# A nanobody at the surface of a DUF3108 protein

Our target was a DUF3108 domain-containing protein from a Marinimicrobia bacterium.

Target sequence: MGRLFLTFITSIFLIGQNYNVNVYGISVANANLVMDSATVQLNYKTEGIANVIWPAKNAYSTWFDTTHFAFNKFTKKIKQGPLNQSITIKMEDGMLEYKKSSKKRAKSTHNLFSLMARLRSDSALDLDTKWLEFDHEGVLYNSRFLLAGQDTLSLNGRQIPCNHFRMDIRRSSDESPFYDETDRLMRYAVNENTVRQIWVEQNGIRRIIQANIIANGFPFEIVIQND

Starting nanobody: QVQLVESVGGLVQPGDSLRLSCAASGPLLSLFEMAWFRQVPGKEREFVSHIENETNIKYADSVEGRFTISRDSAKRTVYLQMNTLAPEDTAAYYCAARFPLAIVGVKEKYFTSWGQGTLVTVSS

This is the structural model for those sequences.
């Protein structure tokens, strides 16, 4: 009985929030975000006409400490036709490691995904205007969340009070990435010119309800699916 | 399937310029990214240049500053302008095409359509 109960709980925690990704009102991808106290997993899959043209699956996983949101491990898996990439990057005692390469980092260094977990965990006022450093694939960035206001979003006829954030990202190092074959989804995600607006539920588990991303001139609308 | 046909190459002297073109046809052509590779006899095919769009272009270190990739507005033709040619540039040049990848990558195995190649000889 105890082993079966733990199995059910583990299965429940693996079921995350689903998002529909739209461009000009057309669904192009689905994303699944699973956050617990110490991990973030993001799974991305093309859908509809975009899946016919460009079938791709991206999976990102981050492990982090719960005190400072410093990441300990990042994994990335990308599958698209003949492409099958698997990357593991580890952080141990201020050393960021990929295969035989290493780089020194502050022990409190975030990655992009542990910042997403921090967005849900920290109060909006504590985050507002503060520059936070993160690493992505061996390159350092500075980011900040800006509390732009409070909005009430309508989701399936329900009114959901949200904090509205903007997020700035700027590269802060001249270092090269650990490898040349960096991914395009994350290239847009960390780009200084990308416009990022994020609505986070004020109450409950503080889900990300919507994100509006303008990347490479394309307006992406990412909306939580209520089931 | 995208079909690719390179222009006739040539024999040139060191310091000369030469422009290659690649005529492309097929369904969904405008979605394809274009590249140039080259092969010296007895060696593996090597990357020369890739064009994703006008703002995302990559060159091999050995040709950067001397070679220029471009594509016409109709996306039917890709060009390689080769300036300051040297004997080391002697090779068979290939036009290549692919759908966009989820990564930034220019390995030969990532390209699914190939031209038949055209010989460029720079006299020594």
């Amino acid at each position: 009985m105890g082993r079966l109960f733990l199995t059910f709980i583990t299965s429940i925690f693996l079921i995350g929030q689903n998002y529909n990704v739209n461009v000009y009102g057309i669904s192009v991808a689905n994303a699944n975000l699973v956050m617990d106290s110490a991990t973030v997993q993001l799974n991305y899959k093309t859908e509809g006409i975009a899946n016919v043209i460009w079938p791709a699956k991206n999976a990102y996983s981050t492990w982090f400490d719960t005190t400072h949101f410093a990441f300990n491990k990042f994994t990335k898996k990308i599958k698209q036709g003949p492409l099958n990439q698997s990357i593991t990057i580890k952080m141990e005692d201020g050393m960021l490691e990929y295969k035989k390469s290493s780089k020194k980092r502050a022990k409190s260094t975030h990655n992009l995904f542990s910042l997403m977990a921090r967005l849900r965990s920290d109060s909006a006022l504590d985050l507002d205007t503060k520059w936070l450093e993160f690493d992505h694939e061996g390159v350092l960035y500075n980011s900040r969340f800006l509390l732009a206001g409070q909005d009430t979003l309508s989701l399936n006829g329900r009114q959901i009070p949200c904090n509205h954030f903007r997020m700035d990202i700027r590269r802060s190092s001249d270092e090269s990435p650990f490898y040349d074959e960096t991914d395009r989804l994350m290239r847009y995600a960390v780009n200084e010119n990308t416009v990022r607006q994020i609505w986070v539920e004020q109450n409950g588990i503080r889900r990300i309800i919507q994100a509006n991303i303008i990347a490479n001139g394309f307006p992406f609308e990412i909306v939580i699916q209520n089931d | 399937q995208v079909q690719l046909v390179e222009s006739v190459g040539g024999l040139v002297q060191p310091g000369d310029s030469l422009r290659l073109s690649c005529a492309a046809s097929g369904p969904l052509l405008s979605l394809f990214e274009m590249a140039w590779f080259r092969q010296v006899p007895g060696k593996e095919r090597e990357f020369v240049s890739h064009i994703e769009n006008e703002t995302n272009i990559k060159y091999a270190d050995s040709v950067e500053g001397r070679f220029t990739i471009s594509r016409d507005s109709a996306k039917r033709t890709v060009y390689l302008q080769m300036n300051t040619l040297a004997p080391e540039d002697t090779a068979a040049y290939y036009c290549a095409a692919r759908f966009p990848l989820a990564i930034v990558g220019v390995k030969e195995k990532y390209f699914t359509s190939w031209g038949q190649g055209t010989l460029v000889t720079v006299s020594s």

Residues are numbered sequentially along each chain. Every structure and binding outcome here was predicted computationally, and none was measured.

Let's begin with the site. The nanobody's Glu33 in CDR1 and Glu52 in CDR2 formed salt bridges with target Arg184, and Glu52 also paired with target Arg187. In CDR3, Lys107 and Tyr110 held target Glu181, while the loop's backbone hydrogen-bonded to target Trp54, Gln80, Thr182 and Arg184. It was a largely polar interface.

## CDR3 and its neighbours

The candidate carrying p.Asn56Ala, p.Arg98Lys and p.Tyr110Leu was predicted to lower affinity, and was dropped. Binder Tyr110 had packed against and hydrogen-bonded to target Glu181, a bond that a leucine side chain cannot make. Binder Asn56 had only grazed target Arg187, and binder Arg98 had sat near the like-charged target Arg184. Losing the tyrosine may have mattered, but the mutations came together and the candidate could not be placed reliably.

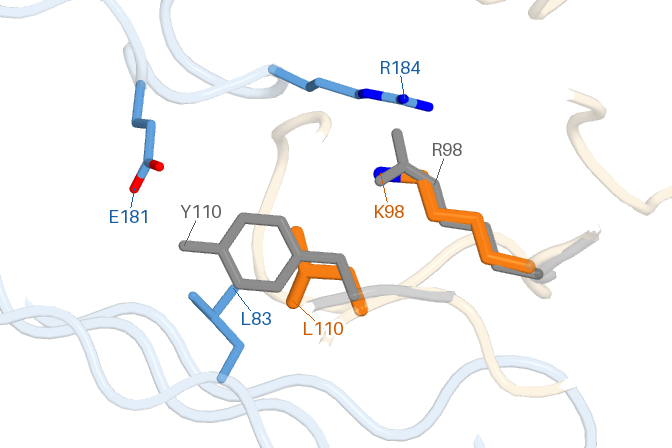
Mutations p.Tyr110Leu and p.Arg98Lys are overlaid on the earlier pose, with old side chains gray, new ones orange, and target Leu83, Glu181 and Arg184 blue. In every panel, a dashed line is a polar contact in that particular model; some don't hold up in repeat predictions, and the text doesn't count them.

Next, p.Pro100Phe was examined, and predicted binding was greatly enhanced. The proline had made backbone hydrogen bonds to target Trp54 and Gln80. Phenylalanine instead nestled against target Val23, Phe218 and Phe220, its backbone bonding to target Tyr188. The pose shifted, bringing binder Leu28 onto target Ile49 and binder Leu31 onto target Tyr24 and Phe218. Covering this hydrophobic surface apparently outweighed the loss of some backbone bonds and the salt bridge to target Arg187. This became the best design so far.

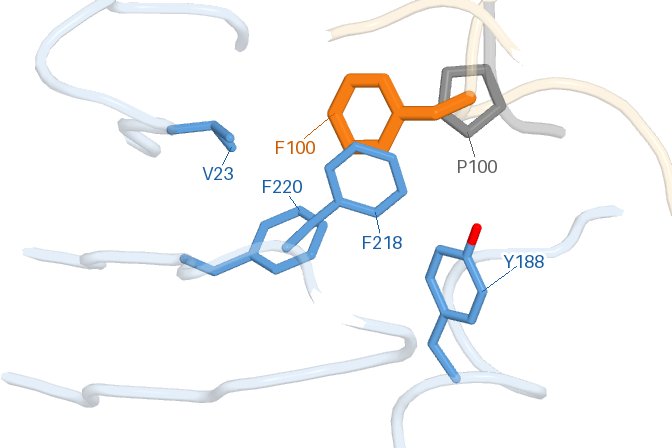
Mutation p.Pro100Phe is shown with target Val23, Tyr188, Phe218 and Phe220, the old binder overlaid on the new pose.

Once p.Leu31Asn and p.Leu101Val were in the sequence, expected affinity was far lower, and neither was kept. Binder Leu31 had rested on target Tyr24 and Phe218, and binder Leu101 on target Phe220. No dependable pose emerged. Making one side chain polar and shortening the other could each have spoiled the fit against those rings.

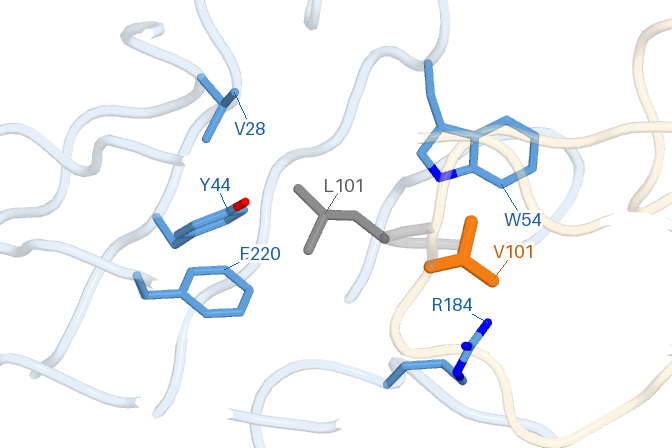
Mutation p.Leu101Val is overlaid on the earlier pose, among target Val28, Tyr44, Trp54, Arg184 and Phe220.

## Around target Glu181, Arg184 and Asn216

With p.Glu33Lys, modelled binding improved, and the mutation was carried forward. Notice that it removed a salt bridge to target Arg184. The lysine lay against target Phe218, presumably using its hydrocarbon stem. Binder Ser30, Arg98 and Leu101 gained packing with target Tyr24, Arg184 and Leu185, respectively, although binder Leu31 left target Phe218 and binder Asn53 lost a bond to the backbone of target Asn216. The new packing seems to have been worth more than the charge pair.

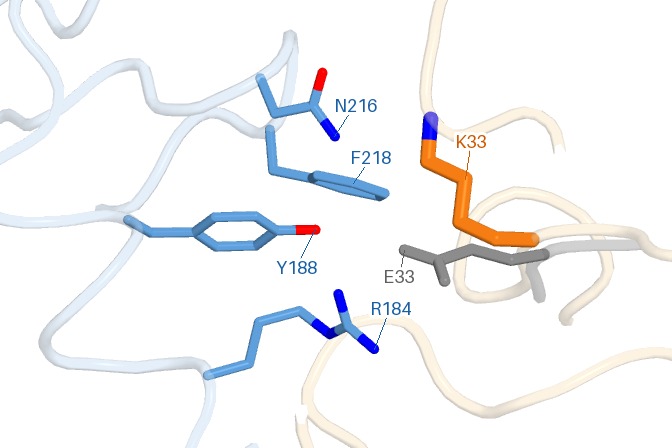
Mutation p.Glu33Lys is shown with target Arg184, Tyr188, Asn216 and Phe218.

What p.Lys33Asn, p.Asn56Phe and p.Gly105Ser produced together was tighter predicted binding, and all three stayed. Binder position 56, previously without a steady partner, now set a ring against target Asn216. Binder Ser105 leaned on target Glu181, where glycine had only brushed target Arg184. Binder Asn33 traded the lysine's packing for a light touch on target Tyr188 and Phe218, while binder Leu28 and Leu31 both reached target Ile26. This candidate alone could not tell us how to divide the credit.

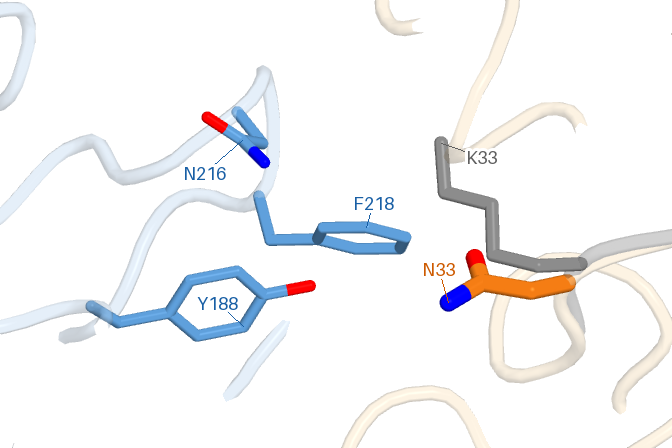
Mutation p.Lys33Asn is shown with target Tyr188, Asn216 and Phe218.

Binding was then computed for p.Lys109Glu, and the result was rough parity with the best design so far, so lysine remained. Both side chains touched target Pro82, but a salt bridge to target Glu181 became a meeting of like charges. The contacts did not explain this tolerance, though that salt bridge may simply have contributed little.

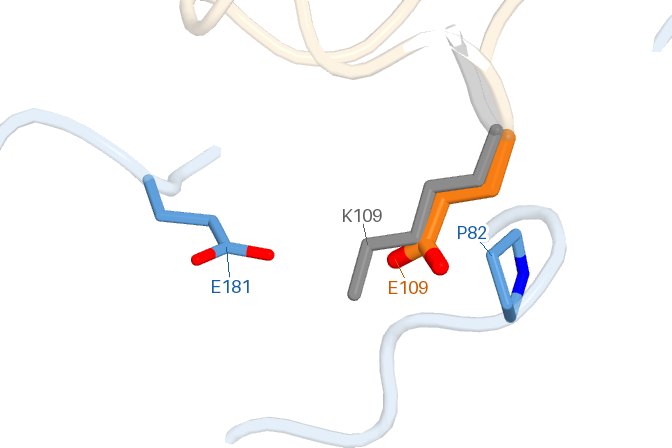
Mutation p.Lys109Glu is shown with target Pro82 and Glu181.

Candidate p.Phe56Leu was predicted to be affinity-lowering, and was set aside. Leucine still met target Asn216, but binder Leu31 lost its packing with target Ile26, as did binder Asn53 with target Gly217. The broad, flat ring may have seated the neighbouring loops better than a branched side chain could.

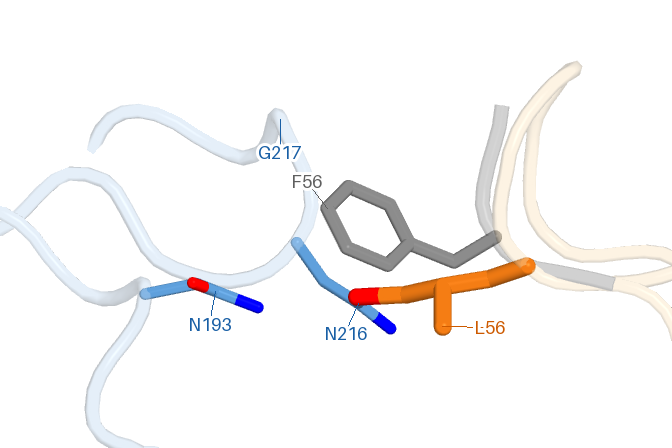
Mutation p.Phe56Leu is shown with target Asn193, Asn216 and Gly217.

## The CDR1 side

Here p.Leu28Tyr and p.Met34Phe were examined together. Modelled binding was enhanced, and both entered the best design so far. Binder Tyr28 touched target Ile26 and Ile49, just as leucine had, and binder position 34 had no steady target contact before or after. The tyrosine might have covered the isoleucines more fully, or the phenylalanine might have braced the loop from within. The contacts could not settle it.

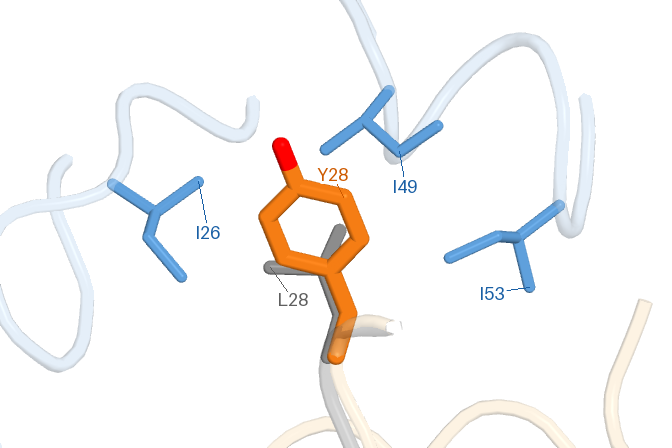
Mutation p.Leu28Tyr is shown with target Ile26, Ile49 and Ile53.

Once p.Phe32Asn was in place, predicted affinity fell sharply, so phenylalanine was retained. Its ring had lain against Ile53 in a target helix, and with asparagine the complex had no reliable arrangement. A small polar amide was probably a poor partner for that hydrocarbon side chain.

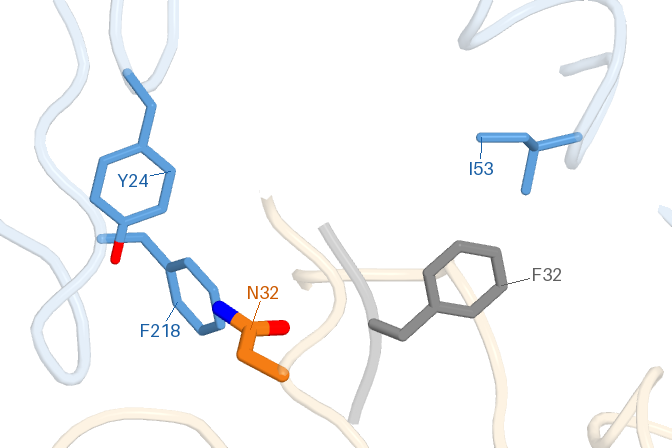
Mutation p.Phe32Asn is overlaid on the earlier pose, beside target Tyr24, Ile53 and Phe218.

## The target's acidic loop and hydrophobic face

With p.Ser105Arg, computed binding weakened, and the mutation was discarded. In the best design so far, binder Ser105 only skimmed target Asp180 and Glu181. You might expect arginine to pair with those acids, but it settled against target Thr182 without a salt bridge. Binder Val104 gained packing on that loop, while binder Ile103 lost target Glu181 and binder Phe100 lost target Tyr188. Accommodating the long side chain may have disturbed CDR3.

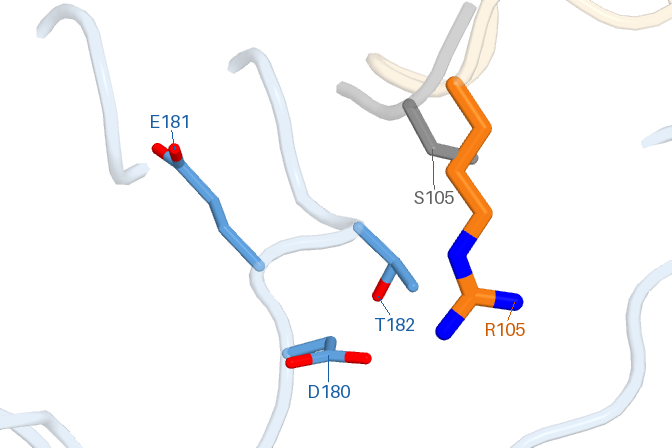
Mutation p.Ser105Arg is shown with target Asp180, Glu181 and Thr182.

What p.Phe100Ile produced was essentially unaltered predicted binding, and phenylalanine stayed. Isoleucine kept hold of target Val23, Phe218 and Phe220, though not Tyr188, and binder Leu31 slipped off target Val23. Recall the large predicted gain when proline was replaced here. Together, these results suggested a need for a substantial hydrophobic side chain, aromatic or not.

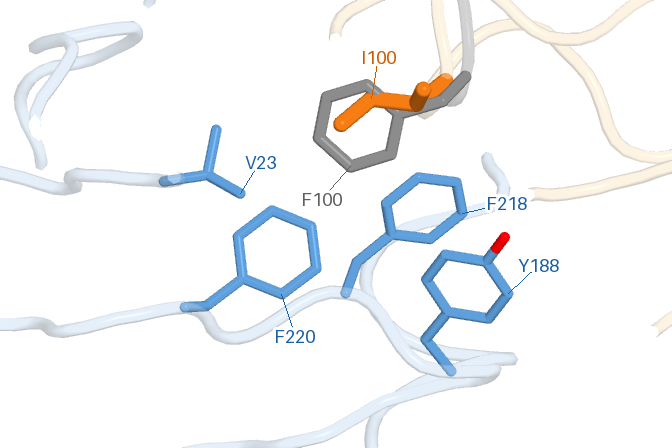
Mutation p.Phe100Ile is shown with target Val23, Tyr188, Phe218 and Phe220.

Binding was modelled for p.Leu31Met with p.Ser105Asp, and the result was a large loss relative to the best design so far. Neither was adopted. Methionine preserved leucine's contacts with target Val23, Ile26 and Val28 and added target Tyr24, whereas aspartate lost serine's light contact with target Asp180 and Glu181. Binder Glu52 and Asn53 gained polar bonds, but Asn53 stopped packing against target Gly217 and Phe218, and binder Phe100 against target Tyr188. Repulsion between the aspartate and the acidic loop was a plausible cause, although methionine could not be ruled out.

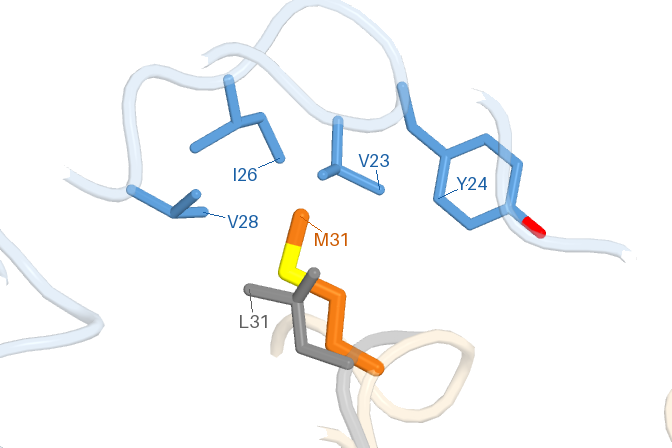
Mutation p.Leu31Met is shown with target Val23, Tyr24, Ile26 and Val28.

Candidate p.Ser105Thr came out as roughly affinity-preserving in the prediction, so serine was kept. Threonine sat more firmly against target Glu181 and hydrogen-bonded to the backbone of target Asp180, yet those contacts brought no clear benefit. Either small, neutral side chain seemed adequate.

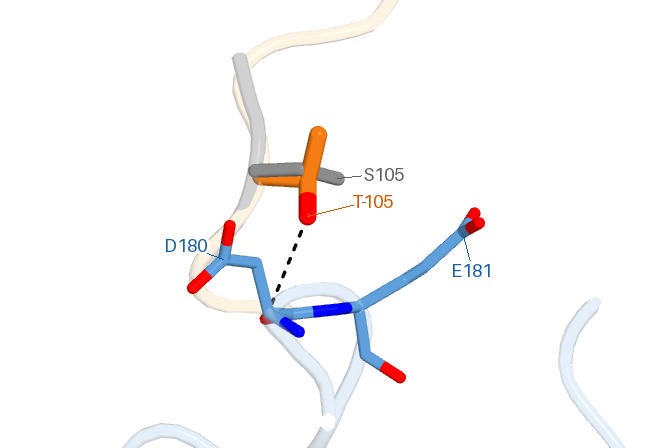
Mutation p.Ser105Thr is shown with target Asp180 and Glu181.

Then p.Phe32Ser was examined. Expected binding was greatly diminished, and the mutation was rejected. Like asparagine, serine removed the ring that had covered target Ile53 and left the binder without a trustworthy pose. That ring probably mattered for contact with the helix, for the shape of CDR1, or for both.

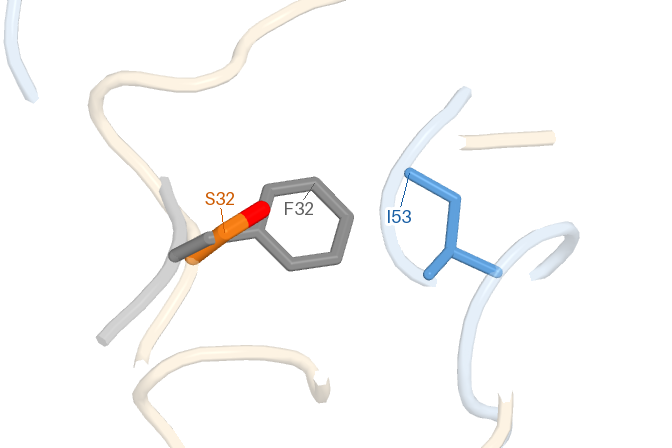
Mutation p.Phe32Ser is overlaid on the earlier pose, beside target Ile53.

## The whole interface

The overall best design carried p.Leu28Tyr, p.Glu33Asn (by way of lysine), p.Met34Phe, p.Asn56Phe, p.Pro100Phe and p.Gly105Ser. It was predicted to bind far better than the starting nanobody, with a confidently modelled interface.

Final sequence: QVQLVESVGGLVQPGDSLRLSCAASGPYLSLFNFAWFRQVPGKEREFVSHIENETFIKYADSVEGRFTISRDSAKRTVYLQMNTLAPEDTAAYYCAARFFLAIVSVKEKYFTSWGQGTLVTVSS

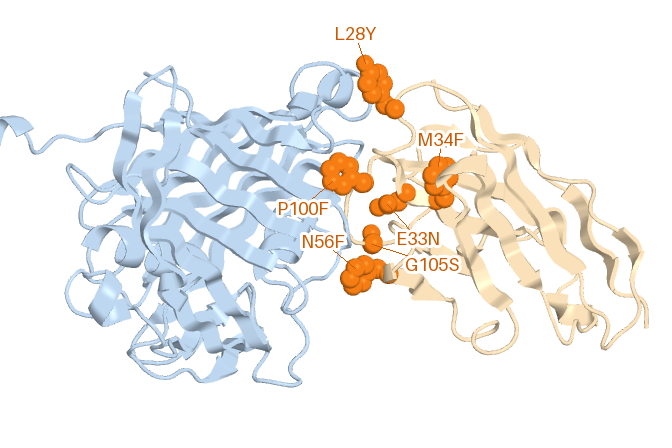
The whole final complex is shown with the target pale blue, the binder pale orange, and side chains that differ from the start as orange spheres.

So what did this target want? Above all, the predictions favored covering its hydrophobic face. That meant phenylalanine or isoleucine at binder position 100, against target Val23, Phe218 and Phe220, and phenylalanine at binder position 32, against target Ile53. At binder position 56, beside target Asn216, they preferred phenylalanine to leucine. They also favored binder Leu31 with Leu101, and Tyr28 with Phe34, though the members of each pair were never tested alone.

On the polar side, the favored design kept binder Glu52 and the CDR3 backbone on target Arg184, and binder Lys107 and Tyr110 on target Glu181. Serine or threonine suited binder position 105, while the salt bridges from binder positions 33 and 109 appeared dispensable.

The predictions argued against small polar residues at binder position 32 and arginine at 105. Less certainly, because other mutations came along, they also argued against aspartate at 105, asparagine at 31, valine at 101 and leucine at 110.